Designing a minibinder against a DUF4442 protein

This site asks a binder to cover a broad nonpolar surface while accommodating the charged side chains and exposed backbone around its rim. The target is a DUF4442 domain-containing protein from a Gammaproteobacteria bacterium, and the binder is a helical minibinder of 65 residues. Every structure here is modeled, and every verdict on binding is a prediction from the modeled interface, not a measurement.

Target sequence: MEKTQNPALKWGPRLINFPGMKFFVWLGISIGAPYSANIRPRILHFSEGHLEIRIKKRWALTNHMRTVHAVAMANLIELTASGAVQASIPKTARWIPRGMNIQYLKKAKTDLRSVCKFEIPDWNTAQDFSVSVDLFDTNEDVVAKGEVVILIGPKSDKR

Starting binder: SERERLARRAERRFKRFLDNSPKISPEDRHEQFLAFQFMAAIALRQGLPLQPLEDFFRAVAAAAQ

Computed backbone of the complex, before any changes:
């Protein structure tokens, strides 16, 4: 039990009291707190409509065939899409996940780099919007493709 | 804008904190700084307070030492 108290876990619940801080706490834990973050993402690049994340191939993320587990790839795809949207959406709009589809195209035998790029939609129109994420291996081959469908629109949208 | 200036100041403070953390590798310092910049960009866009974010990242970095 020595050294099991993570400062992020100690302070995380207190920070959640601020509106919107739940996402920040979760992402910060994922990046900085080793025992709470299964995939340990590292941000490589970000700008409006663009997010790239790397994860390293680790024993904990691999199956018995020594390839990165499909669950870890799905987690990375969802994280990359969510982060890119969160960094791009204005405070006057919101988004809600609708669903996700993943195609696993190649065995994931290396570290993986996720890439999410999209053209900025009209956030003020209630609509479904597709966010695509590609996972690349260290040879720049695509090992998986994800499509995350979200509902976007203004926060005061009353239906 | 004022919020952009505050964000840049917070980034500079956190960068100095990381640079003064010799037990954190240069690669880890760079990765943590990028993560903070990313989260600060979200906070600016969403109108969220910057100080709790800086406090959180400093606590996480301190635990890594």
């Amino acid at each position: 039990m020595e050294k099991t108290q993570n400062p992020a876990l100690k302070w995380g619940p207190r920070l959640i009291n601020f509106p919107g801080m739940k996402f920040f706490v979760w992402l910060g834990i994922s990046i900085g707190a080793p025992y709470s973050a299964n995939i340990r993402p590292r941000i490589l690049h970000f700008s409006e409509g663009h997010l790239e994340i790397r994860i390293k191939k680790r024993w904990a993320l691999t199956n018995h065939m020594r390839t990165v587990h499909a669950v870890a790839m799905a987690n990375l795809i969802e994280l990359t899409a969510s982060g890119a949207v969160q960094a791009s959406i204005p405070k006057t709009a919101r988004w809600i996940p609708r669903g996700m589809n993943i195609q696993y195209l190649k065995k994931a035998k290396t570290d993986l780099r996720s890439v999410c790029k999209f053209e900025i939609p009209d956030w003020n129109t209630a609509q479904d919007f597709s966010v695509s994420v590609d996972l690349f291996d260290t040879n720049e081959d695509v090992v998986a493709k994800g499509e995350v469908v979200i509902l976007i629109g203004p926060k005061s949208d009353k239906r | 804008s004022e919020r952009e200036r505050l964000a840049r100041r917070a980034e500079r403070r956190f960068k100095r904190f990381l640079d003064n953390s010799p037990k954190i590798s240069p690669e880890d310092r760079h990765e943590q700084f990028l993560a903070f910049q990313f989260m600060a960009a979200i906070a600016l866009r969403q109108g969220l307070p910057l100080q709790p974010l800086e406090d959180f990242f400093r606590a996480v970095a301190a635990a890594a030492q």

At the start, binder helix 2 seats Phe38 in a hydrophobic pocket, and its Glu27, Glu31 and Arg45 form salt bridges at the rim. Helix 3 covers the neighboring surface. All swaps are in the binder, and each mutant is built on and compared with the current lead, initially this design.

1. Ala35Pro + Phe38Tyr + Phe56Trp. Ala35 grazes target Ile31 and Ile43, Phe38 sits among target Leu27, Ile43, Phe46, Leu51, Gly83 and Ala87, and Phe56 meets target Ala8, Leu15 and Gly28. The mutant is a predicted loss. It has no reliable placement, perhaps because proline disturbs helix 2 or the pocket must bury a hydroxyl.

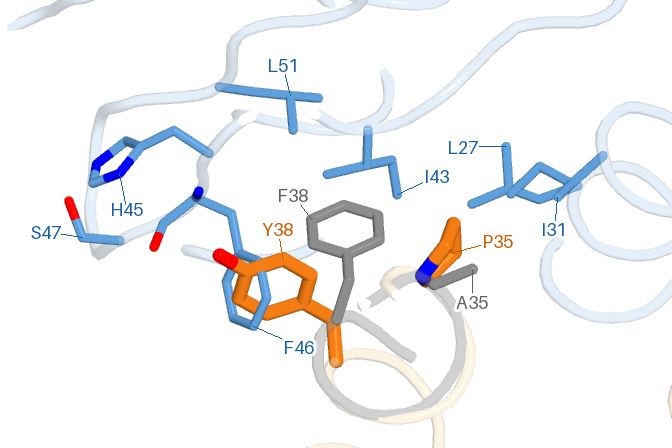
Phe38Tyr + Ala35Pro on the earlier pose near target Ile43 and Phe46, with old side chains gray, new ones orange and target residues blue. In every panel, a dashed line is a polar contact in that particular model; some don't hold up in repeat predictions, and the text doesn't count them.

2. Ile42Glu. Ile42, on helix 2, lies against target Phe24, Gln86 and Ala87. The swap is computed to be unfavorable. The binding mode becomes uncertain, probably because a carboxylate is costly to strip of water where a hydrocarbon used to fit.

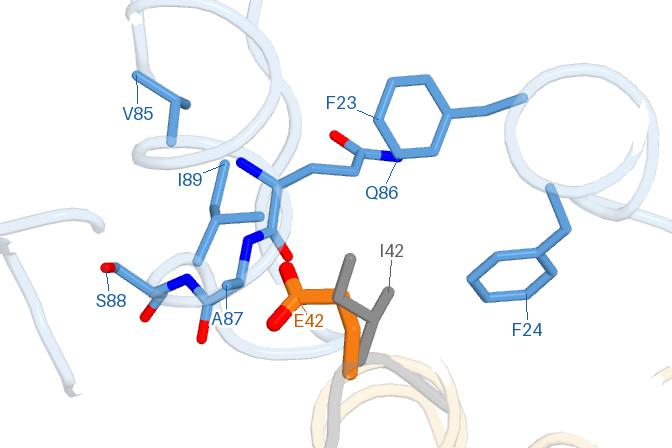
Ile42Glu on the earlier pose, with target Phe24, Gln86 and Ala87.

3. Arg45Lys + Gln46Asn + Leu48Asp. Arg45 pairs with target Glu48 and hydrogen-bonds to the target backbone at Ala87 and Ser88. Gln46 bonds to that backbone at Gln86 and Ile89, while Leu48, in the following loop, covers target Gly20 and Phe24. A loss is predicted, with no dependable pose. The shorter side chains may miss their backbone partners, and aspartate brings charge to a nonpolar patch.

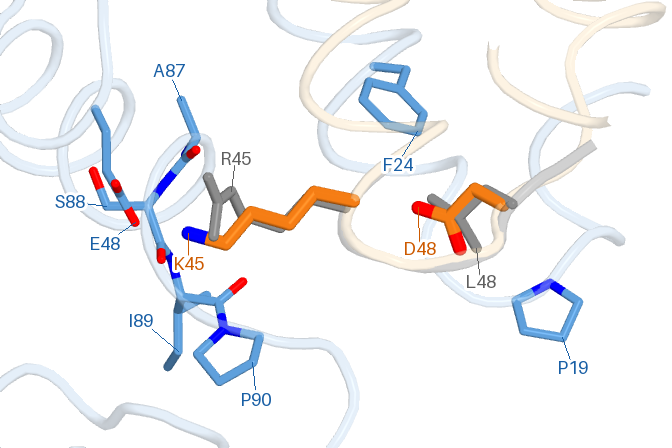
Leu48Asp + Arg45Lys on the earlier pose, with target Phe24 and Glu48.

4. Gln37Glu. Gln37, on helix 2, rests on target Phe46. The swap is computed to be favorable and gives a new lead. Glutamate, nearly identical in shape, keeps that contact. Helix 3 adjusts, with binder Phe56 trading target Leu15 for Gly32 and binder Ala59 taking over target Pro7. These contacts do not show why the charge helps.

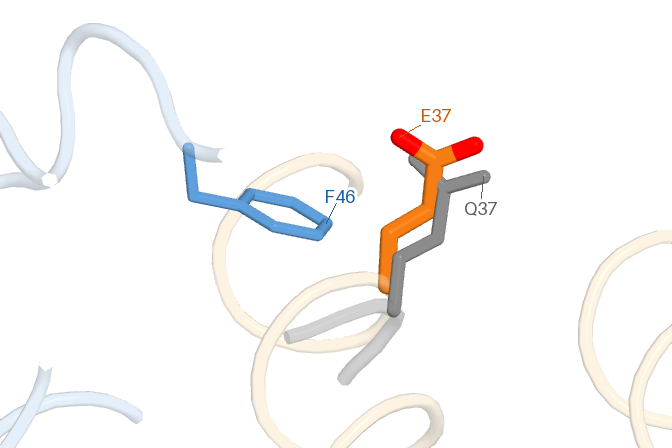
Gln37Glu beside target Phe46.

5. Glu37Trp + Arg45Leu + Asp55Met. Glu37 touches target Phe46, Arg45 holds target Glu48 and the nearby backbone, and Asp55 on helix 3 has no steady partner. The result is a large predicted loss. No trustworthy complex emerges. Leucine cannot make arginine's polar bonds, which is a plausible cause, though not an isolated one.

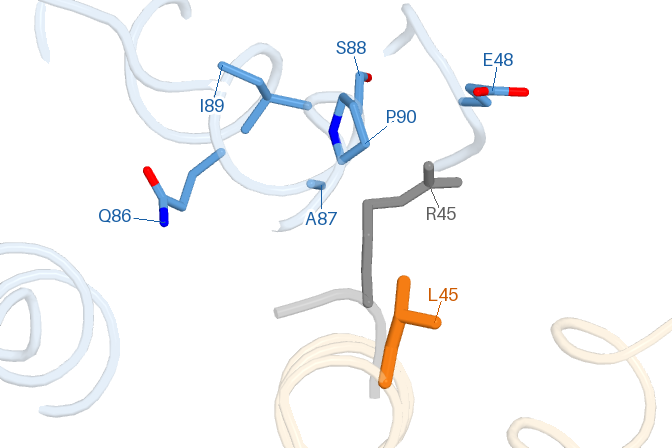
Arg45Leu on the earlier pose, with target Glu48, Ala87 and Ser88.

6. Leu34Ser + Phe38Glu + Arg58Leu. Leu34 lies on target strand residues Ile43, Leu44 and Phe46, Phe38 fills the pocket, and Arg58 makes no lasting contact. This combination is computed to be strongly unfavorable and cannot be placed with confidence. Making two neighboring hydrophobic positions polar probably undermines the center of the interface.

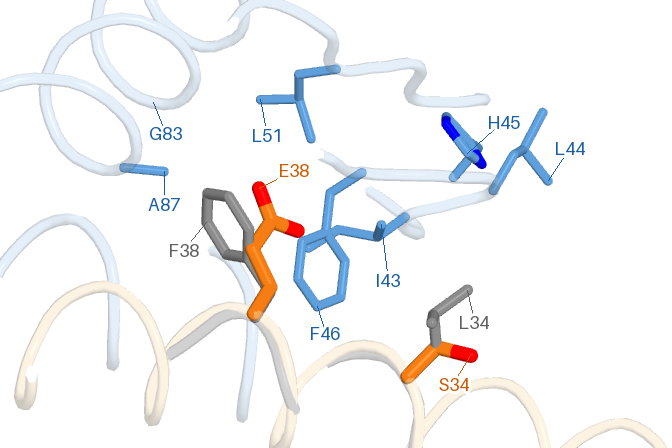
Phe38Glu + Leu34Ser on the earlier pose, with target Ile43, Leu44 and Phe46.

7. Leu6Glu + Phe17Leu + Phe57His. Leu6 and Phe17, on helix 1, have no steady target contact, while Phe57 on helix 3 rests on target Gly32. A predicted gain carries all three swaps into the current lead. His57 only brushes that glycine, binder Gln46 regains its backbone bond to target Gln86, and binder Ala59 leaves target Pro7. The benefit may be indirect, through the binder's own fold.

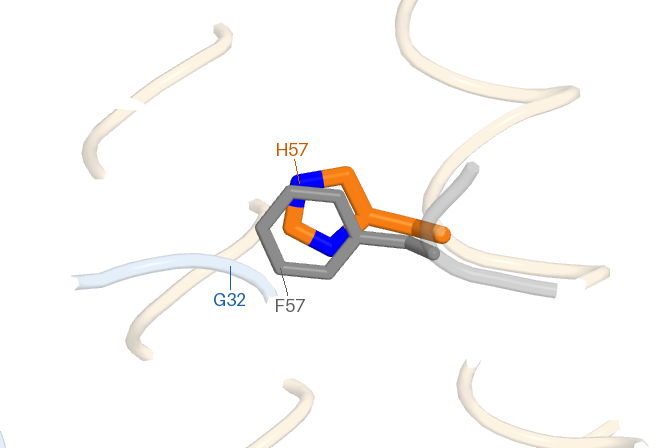
Phe57His beside target Gly32.

8. Phe56Tyr. In the current lead, Phe56 contacts target Ile29 and Gly32. Adding the hydroxyl brings a predicted loss. Tyrosine lies against target Pro7, Trp11, Leu15 and Gly28 and hydrogen-bonds to that glycine's backbone, but binder Phe38 loses target Leu27. The new bond may not repay a poorer fit in the pocket.

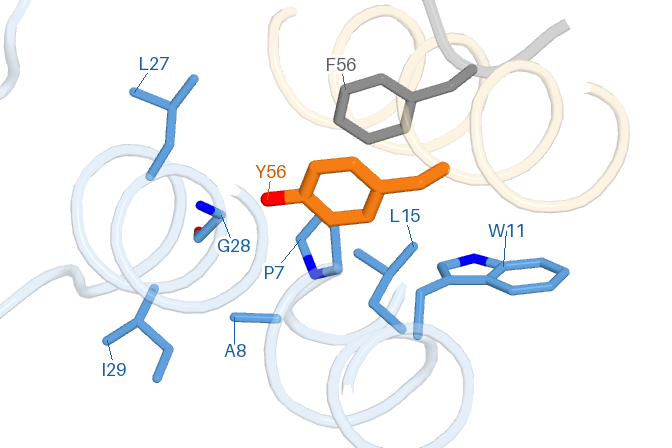
Phe56Tyr with target Pro7, Trp11, Leu15 and Gly28.

9. Ala35Lys + Glu37Asp + Phe38Val. Along helix 2, Ala35 meets target Ile31, Glu37 meets target Phe46, and Phe38 occupies the pocket. The predicted loss is large, and the pose is unresolved. Valine likely leaves the pocket underfilled, while lysine puts a long, charged chain beside nonpolar surface.

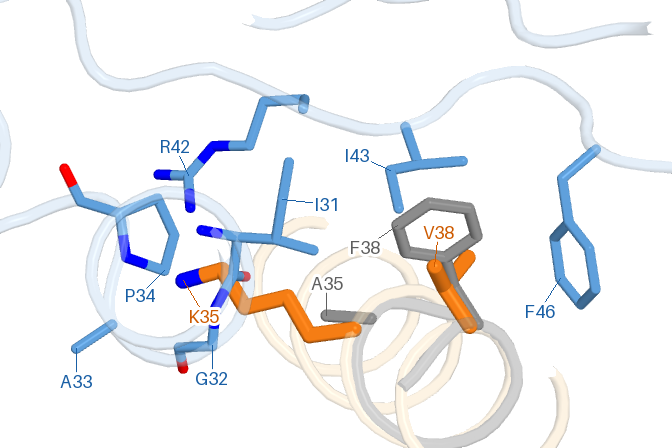
Phe38Val + Ala35Lys on the earlier pose, with target Ile31, Ile43 and Phe46.

10. Asp28Met + Glu37Lys + Phe38Trp. Asp28 skims target Arg42, Glu37 leans on target Phe46, and Phe38 spans the pocket. Together the swaps are computed to be strongly unfavorable. Trp38 hydrogen-bonds to the backbone of target Gly83 but gives up target Leu27, Ile31 and Ala87. Lys37 hardly reaches its partner, and binder Gln46 loses both backbone bonds. The larger ring may unseat helix 2, although the charge changes could also matter.

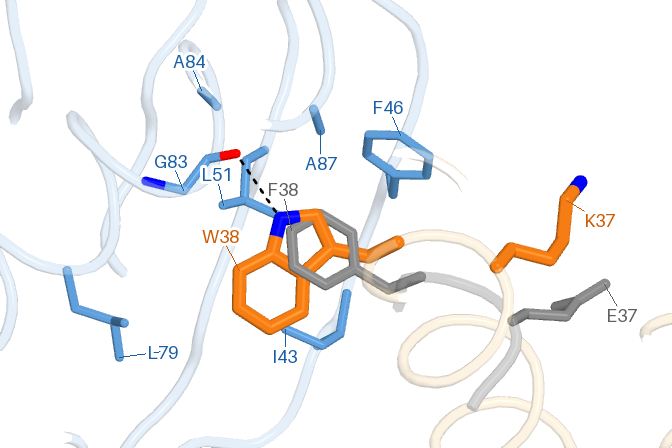
Phe38Trp + Glu37Lys with target Phe46, Leu51 and Gly83.

11. Met39Tyr + Phe56Ser + His57Ser. Met39, on helix 2, fits against target Phe24, Leu27 and Gly28. Phe56 covers target Ile29 and Gly32, and His57 just reaches the latter. A large loss is predicted, without a reliable pose. A rigid tyrosine may not fit where flexible methionine does, and the serines remove much of helix 3's packing surface.

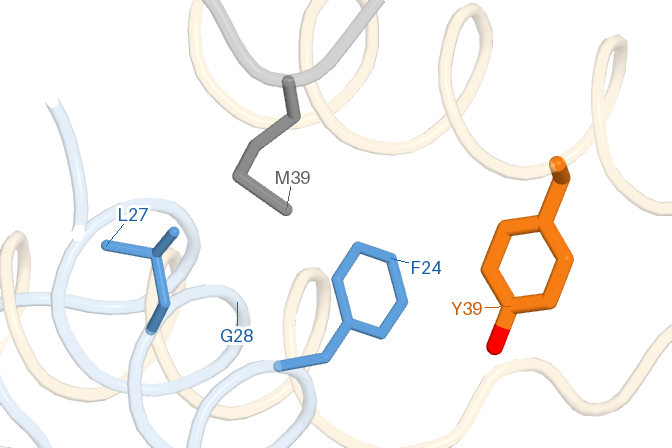
Met39Tyr on the earlier pose, with target Phe24, Leu27 and Gly28.

12. Glu31Ser + Ala41Glu + Leu48Ala. Glu31 forms salt bridges with target Arg42 and Arg54, Ala41 grazes target Phe46, and Leu48 touches target Phe24. This mutant is computed to be highly unfavorable, and its placement is uncertain. Lost charge pairing, a carboxylate near the pocket and reduced packing could each contribute.

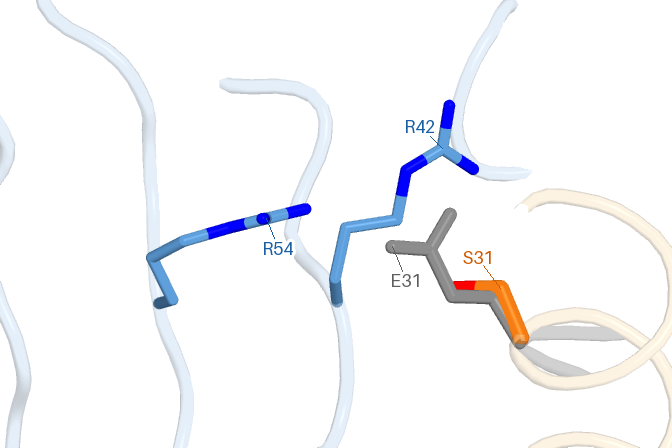
Glu31Ser on the earlier pose, with target Arg42 and Arg54.

13. Glu11Val. Glu11 sits on helix 1 with no steady target partner. The swap gives a large predicted loss and no dependable complex. Contacts do not explain this. Valine's weak helix preference might disturb the binder itself.

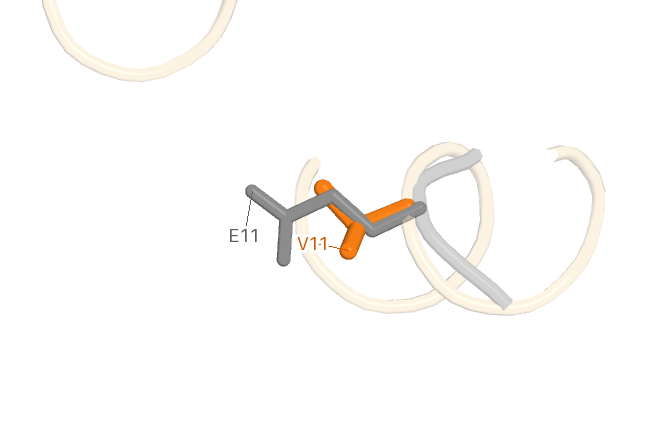
Glu11Val on the earlier pose, with no target residue close enough to draw.

14. Gln46Met. Gln46, at the end of helix 2, hydrogen-bonds to the backbone of target Gln86 and Ile89. The change is computed to be strongly unfavorable, leaving the binding mode in doubt. Methionine is similar in size but has no amide, so those bonds are the likely missing ingredient.

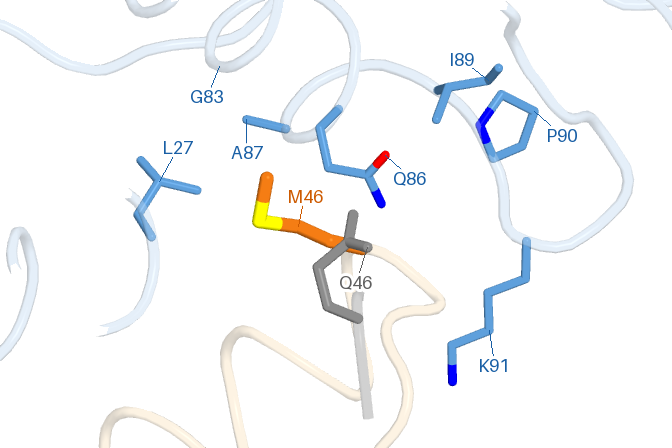
Gln46Met with target Gln86, Ala87 and Ile89.

15. Ala7Val + Ala43Leu + Phe56Tyr. Neither Ala7 on helix 1 nor Ala43 on helix 2 has a steady target contact, and Phe56 lies on target Ile29 and Gly32. The predicted gain is large, and this mutant becomes the current lead. The pose shifts: Leu43 meets target Trp26, and Tyr56 settles on target Pro19, Lys22 and Phe23. Binder Ala35, Phe38 and Met39 also gather around target Phe23. Since tyrosine alone is a predicted loss in mutant 8, its value seems to depend on context. Leu43 may encourage the new arrangement, but no single swap can take the credit.

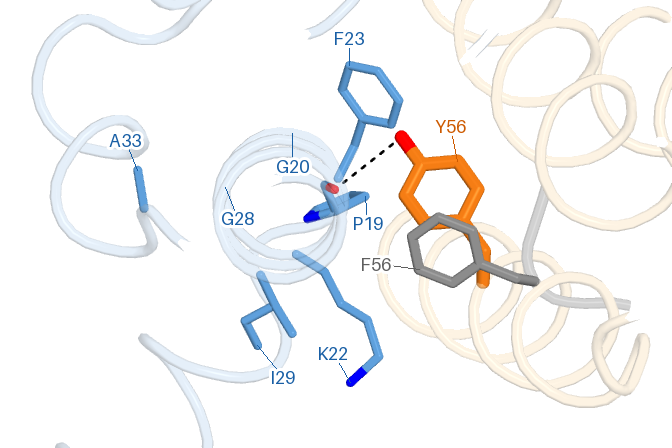
Phe56Tyr with target Pro19, Lys22 and Phe23.

16. Ala35Met + Glu37Asp + Leu43Met. The original residues touch target Phe23, Phe46 and Trp26, respectively. The outcome is a large predicted loss. All three contacts survive, and Met35 adds target Phe24 and Ile43, while binder Tyr56 loses target Lys22. The contacts explain little, though crowding at position 35 or aspartate's poor helix preference may be involved.

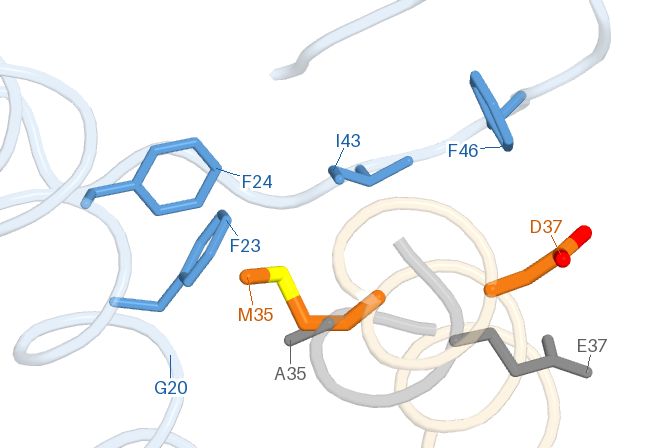
Ala35Met + Glu37Asp with target Phe23, Phe24, Ile43 and Phe46.

17. Arg45Ile. Arg45 still pairs with target Glu48, bonds to the backbone of target Ala87 and Ser88, and lies along target Ser88 and Ile89. Replacing it is computed to be highly unfavorable, with no reliable placement. This lone swap supports the suspicion from mutant 5 that hydrocarbon cannot stand in for the guanidinium group.

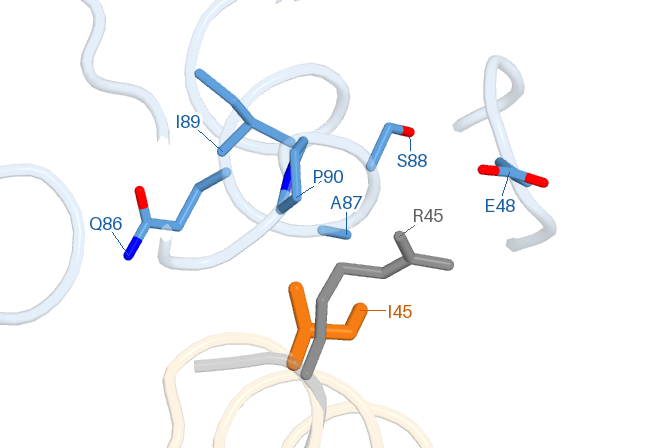
Arg45Ile on the earlier pose, with target Glu48, Ala87 and Ser88.

18. Ala35Leu + Phe38Trp + Tyr56Phe. All three original residues touch target Phe23, with Phe38 also in the pocket and Tyr56 on target Pro19 and Lys22. A large predicted loss follows. None of the replacements touches target Phe23, although Trp38 again bonds to the backbone of target Gly83. Extra bulk on helix 2 probably breaks up the hydrophobic cluster.

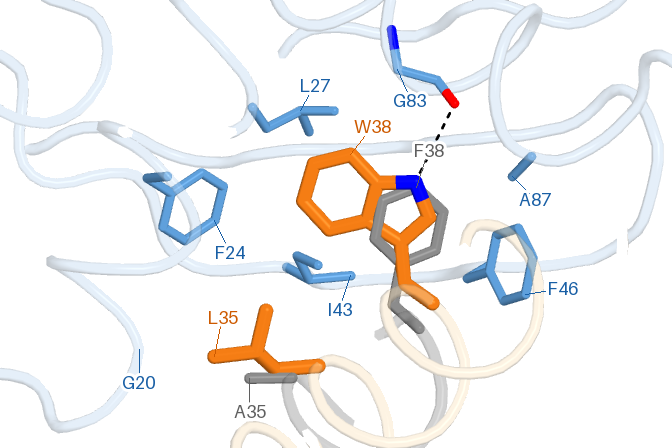
Phe38Trp + Ala35Leu with target Phe24, Ile43 and Gly83.

19. Glu31Ile + Leu34Ala + Leu43Phe. Glu31 bridges target Arg42 and Arg54, Leu34 touches target Leu44, and Leu43 rests on target Trp26. The set is computed to be strongly unfavorable and yields no convincing pose. As in mutant 12, removing the salt bridges is a likely factor, but the two size changes may share the blame.

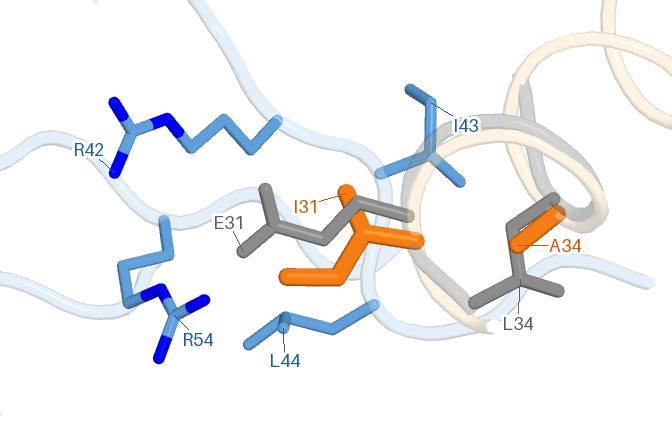
Glu31Ile + Leu34Ala on the earlier pose, with target Arg42, Leu44 and Arg54.

The best design overall is mutant 15, a large predicted gain over the start with a confidently modeled interface. It carries Leu6Glu + Ala7Val + Phe17Leu + Gln37Glu + Ala43Leu + Phe56Tyr + Phe57His.

Final binder: SEREREVRRAERRFKRLLDNSPKISPEDRHEQFLAFEFMAAILLRQGLPLQPLEDYHRAVAAAAQ

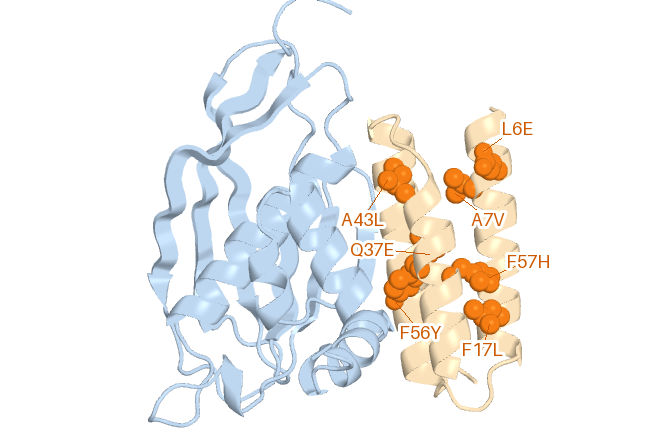
The final complex, with the target pale blue, the binder pale orange and side chains that differ from the start as orange spheres.

The predictions favor a binder whose helix 2 has a closely fitted hydrophobic center: Phe38 in the pocket, a small Ala35 beside target Phe23, Leu34 on the target strand, and Met39, Ile42 and Leu43 around target Trp26. In this pose, binder Tyr56 covers target Pro19, Lys22 and Phe23. They also favor polar anchors at both ends, with binder Glu27 and Glu31 facing the target's arginines, Arg45 pairing with target Glu48, and both Arg45 and Gln46 bonding to the target backbone. Glutamate is preferred to glutamine at binder position 37.

Single swaps in the binder argue against a carboxylate at 42, hydrophobic replacements at 45 or 46, and valine at 11. Combined swaps suggest, less directly, avoiding bulk at 35, any replacement of Phe38, and loss of the acid at 31.